Designing a minibinder against a DNA topoisomerase

Target, a DNA topoisomerase from Opisthokonta: MQKFEKARELKNHVDRIREDYTRDLKNKTSADRQRATAMYFIDRLALRAGNEKGEDEADTVGCCSLRYEHIMLEPPNKLIFDFLGKDSIRYYNVVEVEPQIFKNIRIFKGDGKGEGDALFDRVSTGGLNKHLNSYMKEAA

Starting binder: MTADEIVEELLEKLAKSGLLGNPEQFFIENDDLLDELIEARAEELRAAGASEEEAARLAMEHLLEKEDYLDEFARRKRRANQ

The predicted pose of the binder on its target:
């Protein structure tokens, strides 16, 4: 009984989280749009938010530590993830994404950024985790 | 609107916006025009005989061509300074 109630509560948070970030994929604030795109990656692509401690993040690449060169665009709607992850094992994945996600990545890879630069330069791991935690506190 | 007409509207908005040094924010603010541009290019390609798949691919490939916008930016900035 109780585990079904908890599963329903978690599902309700997920549905609201998905609704909010889907709306925010077109947000006119760069930070909010980047956060929404990162949340899509976490939810749909199972990427971790990451850790602000660089040494701890050396074993796995978190969403907020993705760099310009870690994601490539394959028109019309595919992203190519290519980076060295845990134990220097290559993480290579080609994923089909919604058109707005493709467009957002194209926009975030704009002039002024290049290899070595953070892709989501307006989002921090701490800020993203705080945002996600706020949904769990609202369950009451 | 044709794709060329939408590009001209984007360039006019860019010249007025004060965002010449901030293309990310400019394209975020004009997201709907980018959608219209993508669809207009795809439609023009289909009218010229491309398949739906090839038209979609090429329309999005044009979106990746940063230098078309930057080159036109630079040309307009130079003309404005003369």
């Amino acid at each position: 009984m109780q585990k079904f109630e908890k599963a329903r509560e978690l599902k309700n948070h997920v549905d609201r989280i998905r609704e909010d970030y889907t709306r925010d994929l077109k947000n006119k604030t760069s930070a909010d749009r980047q956060r929404a795109t990162a949340m899509y990656f976490i939810d749909r692509l199972a990427l971790r938010a990451g850790n602000e401690k660089g040494e701890d993040e050396a074993d796995t690449v978190g969403c907020c530590s993705l760099r310009y060169e870690h994601i490539m665009l394959e028109p019309p709607n595919k992203l190519i993830f290519d980076f060295l992850g845990k134990d220097s094992i290559r993480y290579y994945n080609v994923v089909e994404v919604e058109p707005q996600i493709f467009k957002n990545i194209r926009i975030f890879k704009g002039d002024g950024k290049g290899e070595g630069d953070a892709l989501f330069d307006r989002v921090s791991t701490g800020g993203l985790n705080k945002h996600l935690n706020s949904y769990m506190k609202e369950a009451a | 609107m044709t794709a060329d007409e939408i590009v001209e509207e984007l360039l006019e908005k860019l010249a007025k916006s004060g965002l010449l040094g901030n293309p990310e924010q400019f394209f975020i603010e004009n997201d709907d025009l980018l959608d219209e541009l993508i669809e207009a290019r795809a439609e023009e390609l289909r009218a010229a005989g491309a398949s739906e798949e090839e038209a979609a691919r090429l329309a999005m490939e044009h979106l990746l061509e940063k230098e078309d916008y930057l080159d036109e930016f630079a040309r307009r900035k130079r003309r404005a300074n003369q």

All structures and binding outcomes described here were predicted by computation, and none was measured.

Round 1. Ile28→Pro + Lys66→Phe in the binder ranked far worse than the starting design. Ile28, in the binder's second helix, had rested against target Lys28, Ser30 and Arg33, while Lys66, in the third, had no consistent partner. The variant could not be placed reliably on the target. Proline lacks a backbone NH and may have distorted the helix.

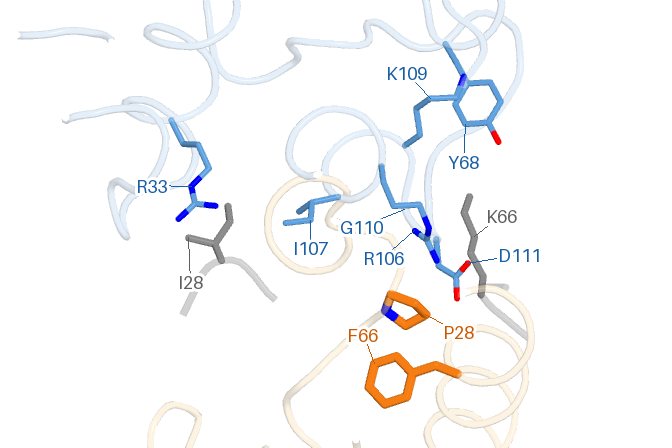
Ile28→Pro + Lys66→Phe overlaid on the earlier pose near target Arg33, Arg106 and Ile107, with old side chains gray, new ones orange and target residues blue. Here and below, any dashes link polar atoms that lie close in one sampled model; the text follows the consensus of the predictions, so the two can differ.

Round 2. With Phe27→Tyr + Ile28→Lys, predicted affinity decreased sharply from that of the parent sequence, the best design so far. Binder Phe27 had lain against target Ile107, but the variant had no dependable binding mode. Both substitutions added polarity, and the lysine may have been repelled by target Lys28 and Arg33.

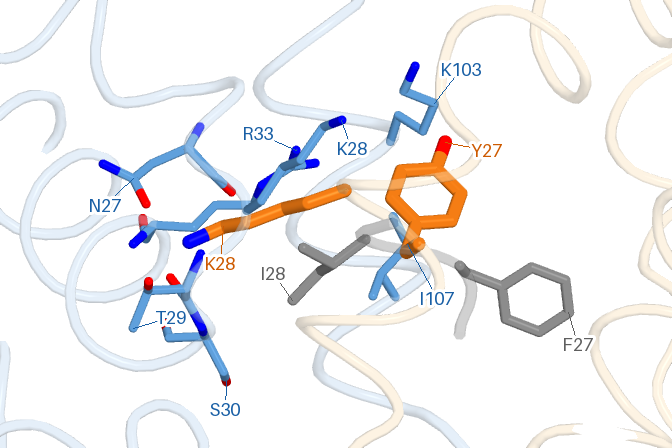
Phe27→Tyr + Ile28→Lys overlaid on the earlier pose, with target Lys28, Arg33 and Ile107.

Round 3. Leu34→His + Glu61→Gln left the ranking essentially unchanged. Histidine gave up leucine's contact with target Ile107 and only grazed Lys103, while glutamine met target Pro75 as glutamate had. Binder Glu24 also lost target Phe108 and Lys113, suggesting that those contacts were dispensable.

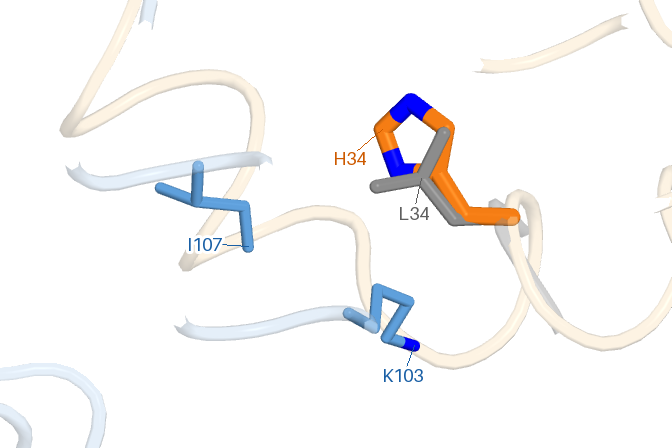
Leu34→His with target Lys103 and Ile107.

Round 4. Asp31→Ala + Arg57→Glu was computed to be strongly unfavorable. Binder Asp31 had formed salt bridges with target Lys26, Arg33 and Lys103 and a hydrogen bond with Gln100, and binder Arg57 had leaned on target Pro75. No trustworthy complex emerged. Removing a carboxylate from so basic a patch was a plausible cause, although the charge reversal at 57 may have contributed.

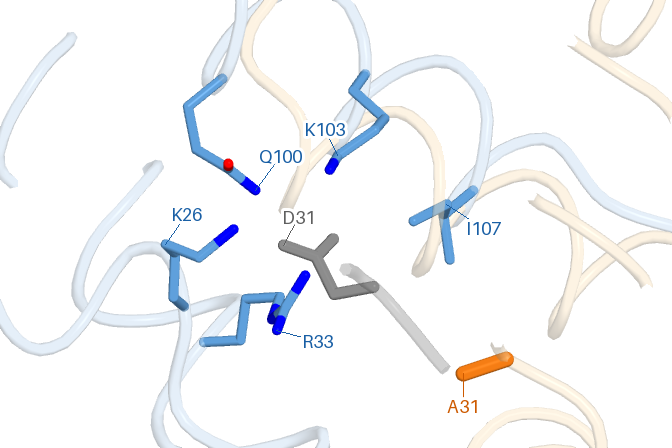
Asp31→Ala overlaid on the earlier pose, with target Lys26, Arg33, Gln100 and Lys103.

Round 5. The Ile28→Ser + Glu29→Gln variant was predicted to bind much worse, and its position on the target was uncertain. Binder Glu29 had merely brushed target Lys28, so the loss of isoleucine's nonpolar bulk was the likelier cause. That reading also fitted proline and lysine at 28, though none was tested alone.

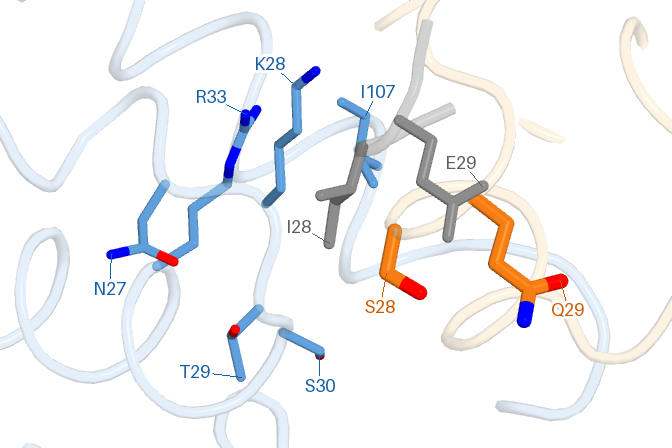
Ile28→Ser + Glu29→Gln overlaid on the earlier pose, with target Lys28, Ser30 and Arg33.

Round 6. Glu61→Gln + Leu63→Asn was inferior by the score. Binder Gln61 still reached target Pro75, but Asn63 kept only a faint contact with target Arg106, where leucine had provided packing and a backbone hydrogen bond. Since Gln61 had been tolerated in round 3, suspicion fell on asparagine, which is polar and a poor helix former.

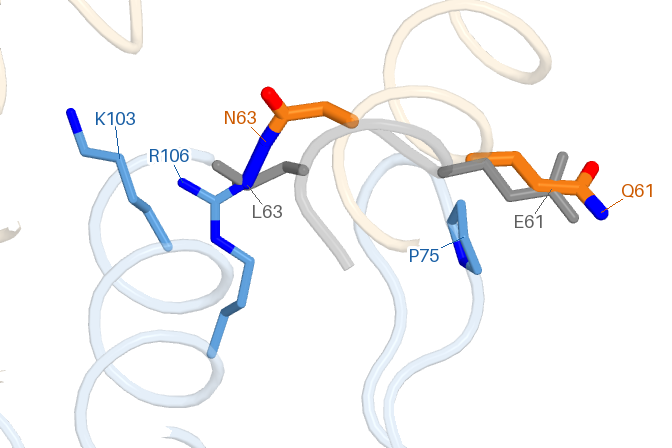
Glu61→Gln + Leu63→Asn with target Pro75, Lys103 and Arg106.

Round 7. Predicted affinity held about level with Leu64→Met + Tyr69→Phe. Methionine, flexible and hydrophobic, reproduced leucine's contacts with target Leu73, Pro75 and Arg106. Neither aromatic residue at binder position 69 engaged the target consistently.

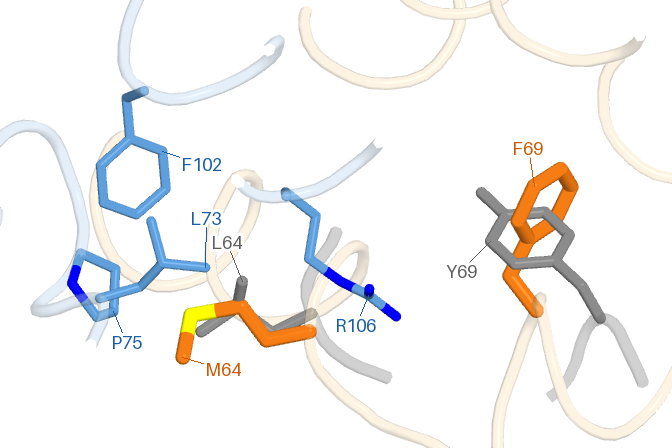
Leu64→Met + Tyr69→Phe with target Leu73, Pro75, Phe102 and Arg106.

Round 8. Leu64→Lys + Lys66→Met ranked worse than the parent sequence. Lysine at 64 lost leucine's hold on target Leu73, Pro75 and Arg106, Met66 found no lasting partner, and the binder shifted. A positive charge probably suited this largely nonpolar site beside an arginine poorly.

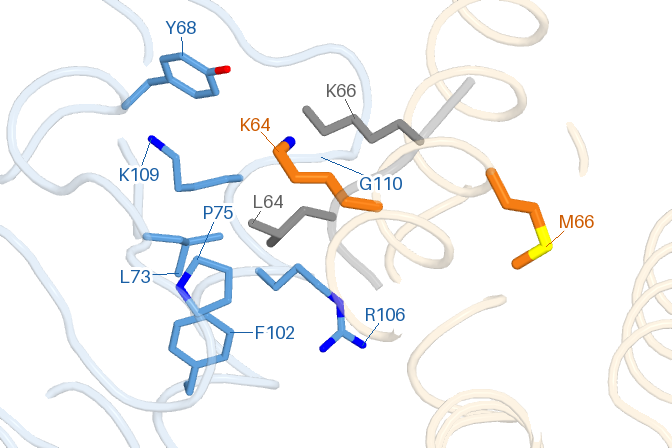
Leu64→Lys + Lys66→Met with target Leu73, Pro75, Phe102 and Arg106.

Round 9. Glu29→Arg + Lys66→Phe was predicted to bind far better and became the parent sequence. The substituted residues' own contacts did not explain this: Arg29, like glutamate, only skimmed target Lys28, and position 66 still had no stable partner. Elsewhere, binder Pro23 reached target Asp111, binder Ala56 reached target Pro76, and binder Glu24 traded target Gln34, Phe108 and Lys113 for a salt bridge with Arg122. The effect may have been indirect, through the seating of the helices. The presence of Phe66 here also pointed to proline as the problem in round 1.

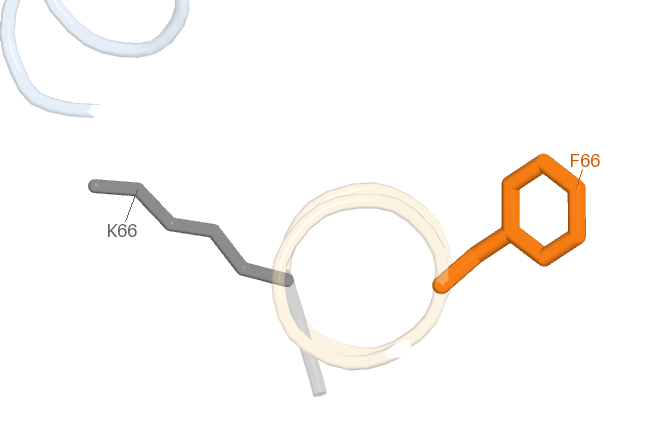
Lys66→Phe with the two binders superimposed and no target residue near enough to be drawn.

Round 10. Arg29→Lys + Glu67→Tyr was computed to be roughly neutral against the new parent sequence. Binder Lys29 made a backbone hydrogen bond with target Lys28. Tyrosine forfeited glutamate's salt bridge to target Arg106 but kept the packing and backbone hydrogen bond there, and also touched Ile107. A negative charge at 67 thus appeared unnecessary.

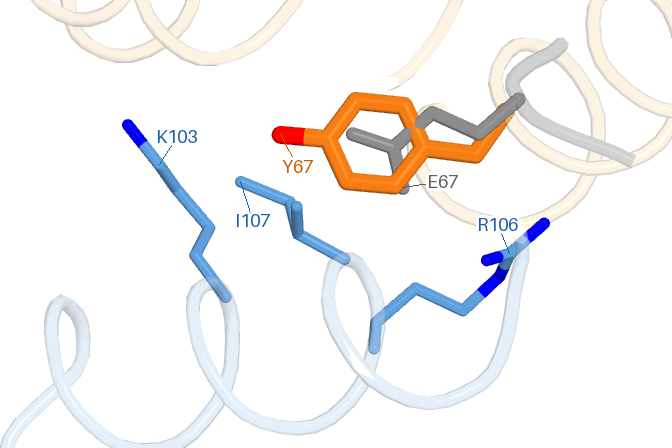
Glu67→Tyr with target Lys103, Arg106 and Ile107.

Round 11. Asp68→Arg + Asp71→Lys caused a large decrease in predicted affinity. Both aspartates, in the binder's third helix, had formed salt bridges with target Arg106, and Asp71 had also hydrogen-bonded to the backbone of target Asp111. Arg68 disengaged, and Lys71 merely lay against Asp111. The reversals probably turned attraction to Arg106 into repulsion.

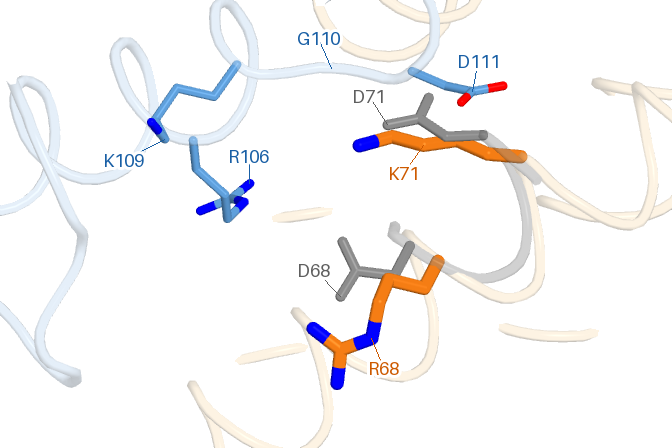
Asp68→Arg + Asp71→Lys with target Arg106, Gly110 and Asp111.

Round 12. Phe27→Leu + Asp31→Glu was predicted to bind worse. Leucine still met target Ile107. Glutamate kept the salt bridges to target Arg33 and Lys103 and added Lys26 and Lys28, but lost aspartate's hydrogen bonds to Gln100 and Lys103. Meanwhile, binder Asp32 and Asp35 lost target Lys26. The longer acid may have disrupted its neighbors' pairing, or leucine may have covered Ile107 less well.

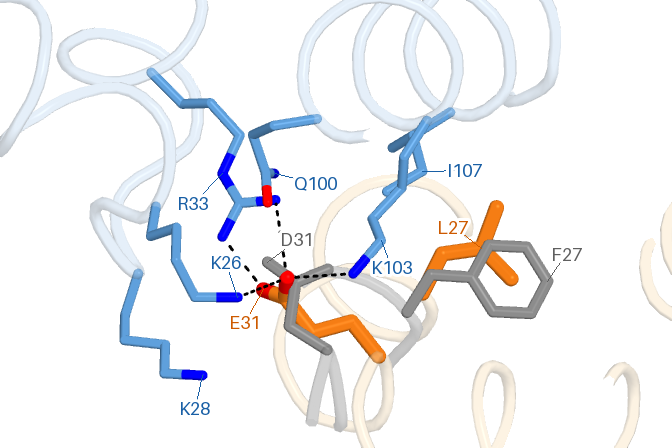
Phe27→Leu + Asp31→Glu with target Lys26, Arg33, Lys103 and Ile107.

Round 13. By the score, Glu61→Ala + Asp68→Glu was on a par with the parent sequence. Even alanine at 61 reached target Pro75. Binder Glu68 lost the salt bridge to target Arg106, retaining only a glancing contact, so that bridge seemed expendable while other acids remained nearby.

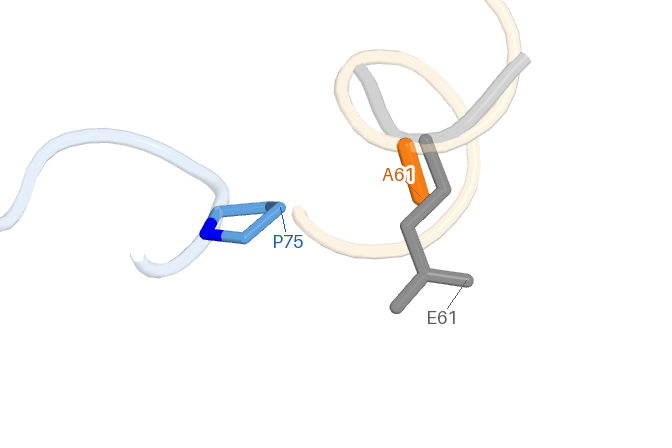
Glu61→Ala with target Pro75.

Round 14. Predicted affinity increased with Pro23→Met + Glu67→Gln, and both substitutions were carried forward. Methionine, like proline, rested on target Asp111. Glutamine gave up the salt bridge to target Arg106 but retained the packing and backbone hydrogen bond. Binder Glu24 released target Arg122 and regained Gln34 and Phe108. Replacing proline may have let this end of the second helix settle differently, but neither substitution could be credited alone.

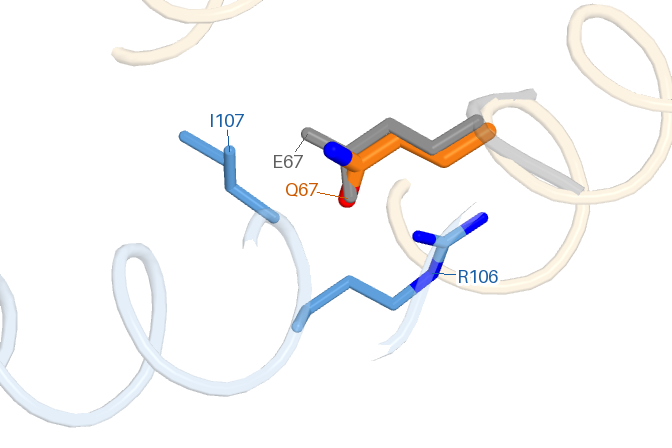
Glu67→Gln with target Arg106 and Ile107.

Round 15. Arg57→Phe + Met60→Val ranked about equally with the updated parent sequence. Phenylalanine kept target Pro75 but lost Pro76, while valine preserved methionine's contacts with target Pro75, Pro76 and Phe102. This nonpolar surface apparently accepted hydrophobic groups of differing shapes.

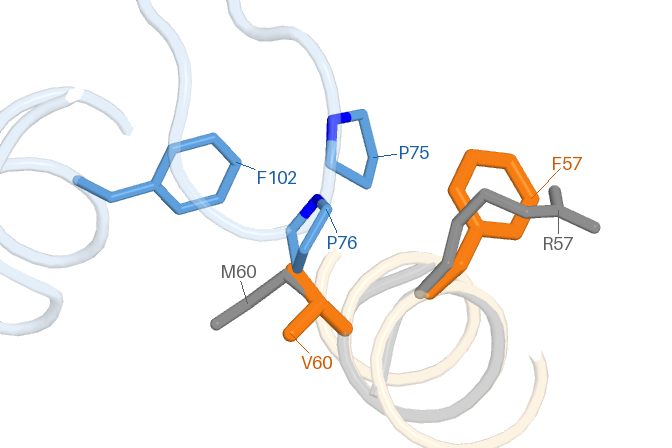
Arg57→Phe + Met60→Val with target Pro75, Pro76 and Phe102.

Round 16. Leu64→Tyr + Asp71→Ser proved markedly inferior by the score. Tyrosine retained target Phe102 and Arg106 and added a backbone hydrogen bond to the latter, but lost Pro75, as did binder Arg57 and Met60. Serine lost aspartate's salt bridge to target Arg106 and its hydrogen bond to the Asp111 backbone. The bulky ring, the missing charge or both could have been responsible.

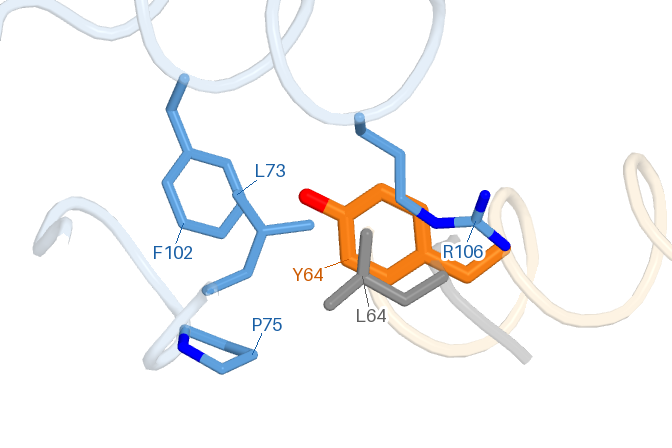
Leu64→Tyr with target Leu73, Pro75, Phe102 and Arg106.

Round 17. Asp31→Gln + Arg57→Asn was computed to be highly unfavorable, and no credible docking was found. Glutamine could not supply aspartate's salt bridges to target Lys26, Arg33 and Lys103, and asparagine offered less surface than arginine for target Pro75 and Pro76. As in round 4, both positions changed together, but the poorer results with alanine, glutamate and glutamine at 31 were consistent with a need for a short acid.

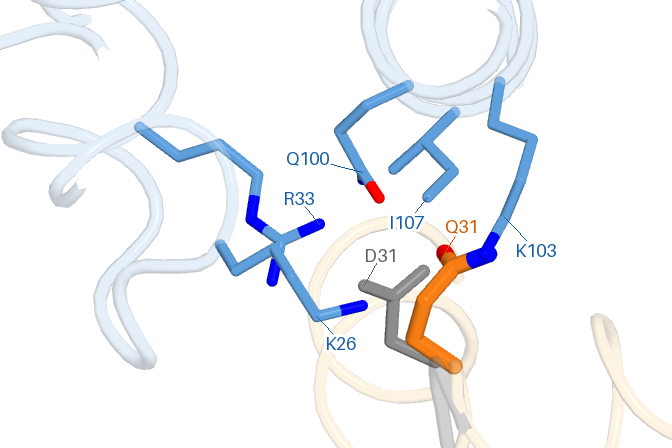
Asp31→Gln overlaid on the earlier pose, with target Lys26, Arg33, Gln100 and Lys103.

The best design came from round 14 and carried Pro23→Met + Glu29→Arg + Lys66→Phe + Glu67→Gln. It ranked far better than the start, and its interface was predicted with confidence.

Final binder: MTADEIVEELLEKLAKSGLLGNMEQFFIRNDDLLDELIEARAEELRAAGASEEEAARLAMEHLLEFQDYLDEFARRKRRANQ

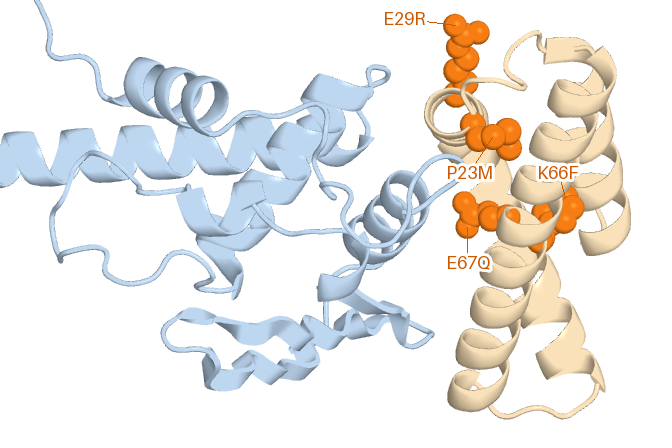
The final complex, with the target pale blue, the binder pale orange and side chains that differ from the start as orange spheres.

The predictions favored a binder that met this target's basic patches with acids and its nonpolar surfaces with hydrophobic side chains. In the binder's second helix, that meant aspartate at 31, supported by Asp32 and Asp35, facing the target's Lys26, Arg33 and Lys103 cluster. Isoleucine at 28 lay against target Lys28, Ser30 and Arg33, and phenylalanine at 27 against target Ile107.

In the third helix, the predictions favored leucine or methionine at 64 and a hydrophobic residue at 60, near target Pro75 and Phe102, with aspartate at 71 for target Arg106. Position 57 accepted arginine or phenylalanine, and 61 and 67 were permissive. Arg29 with Phe66, and Met23 with Gln67, were favored as pairs, possibly for indirect reasons.

The substitutions to avoid, each inferred from paired changes, were proline or polar residues at 28, replacements for Asp31, asparagine at 63, lysine or tyrosine at 64, and basic or neutral residues in place of Asp71.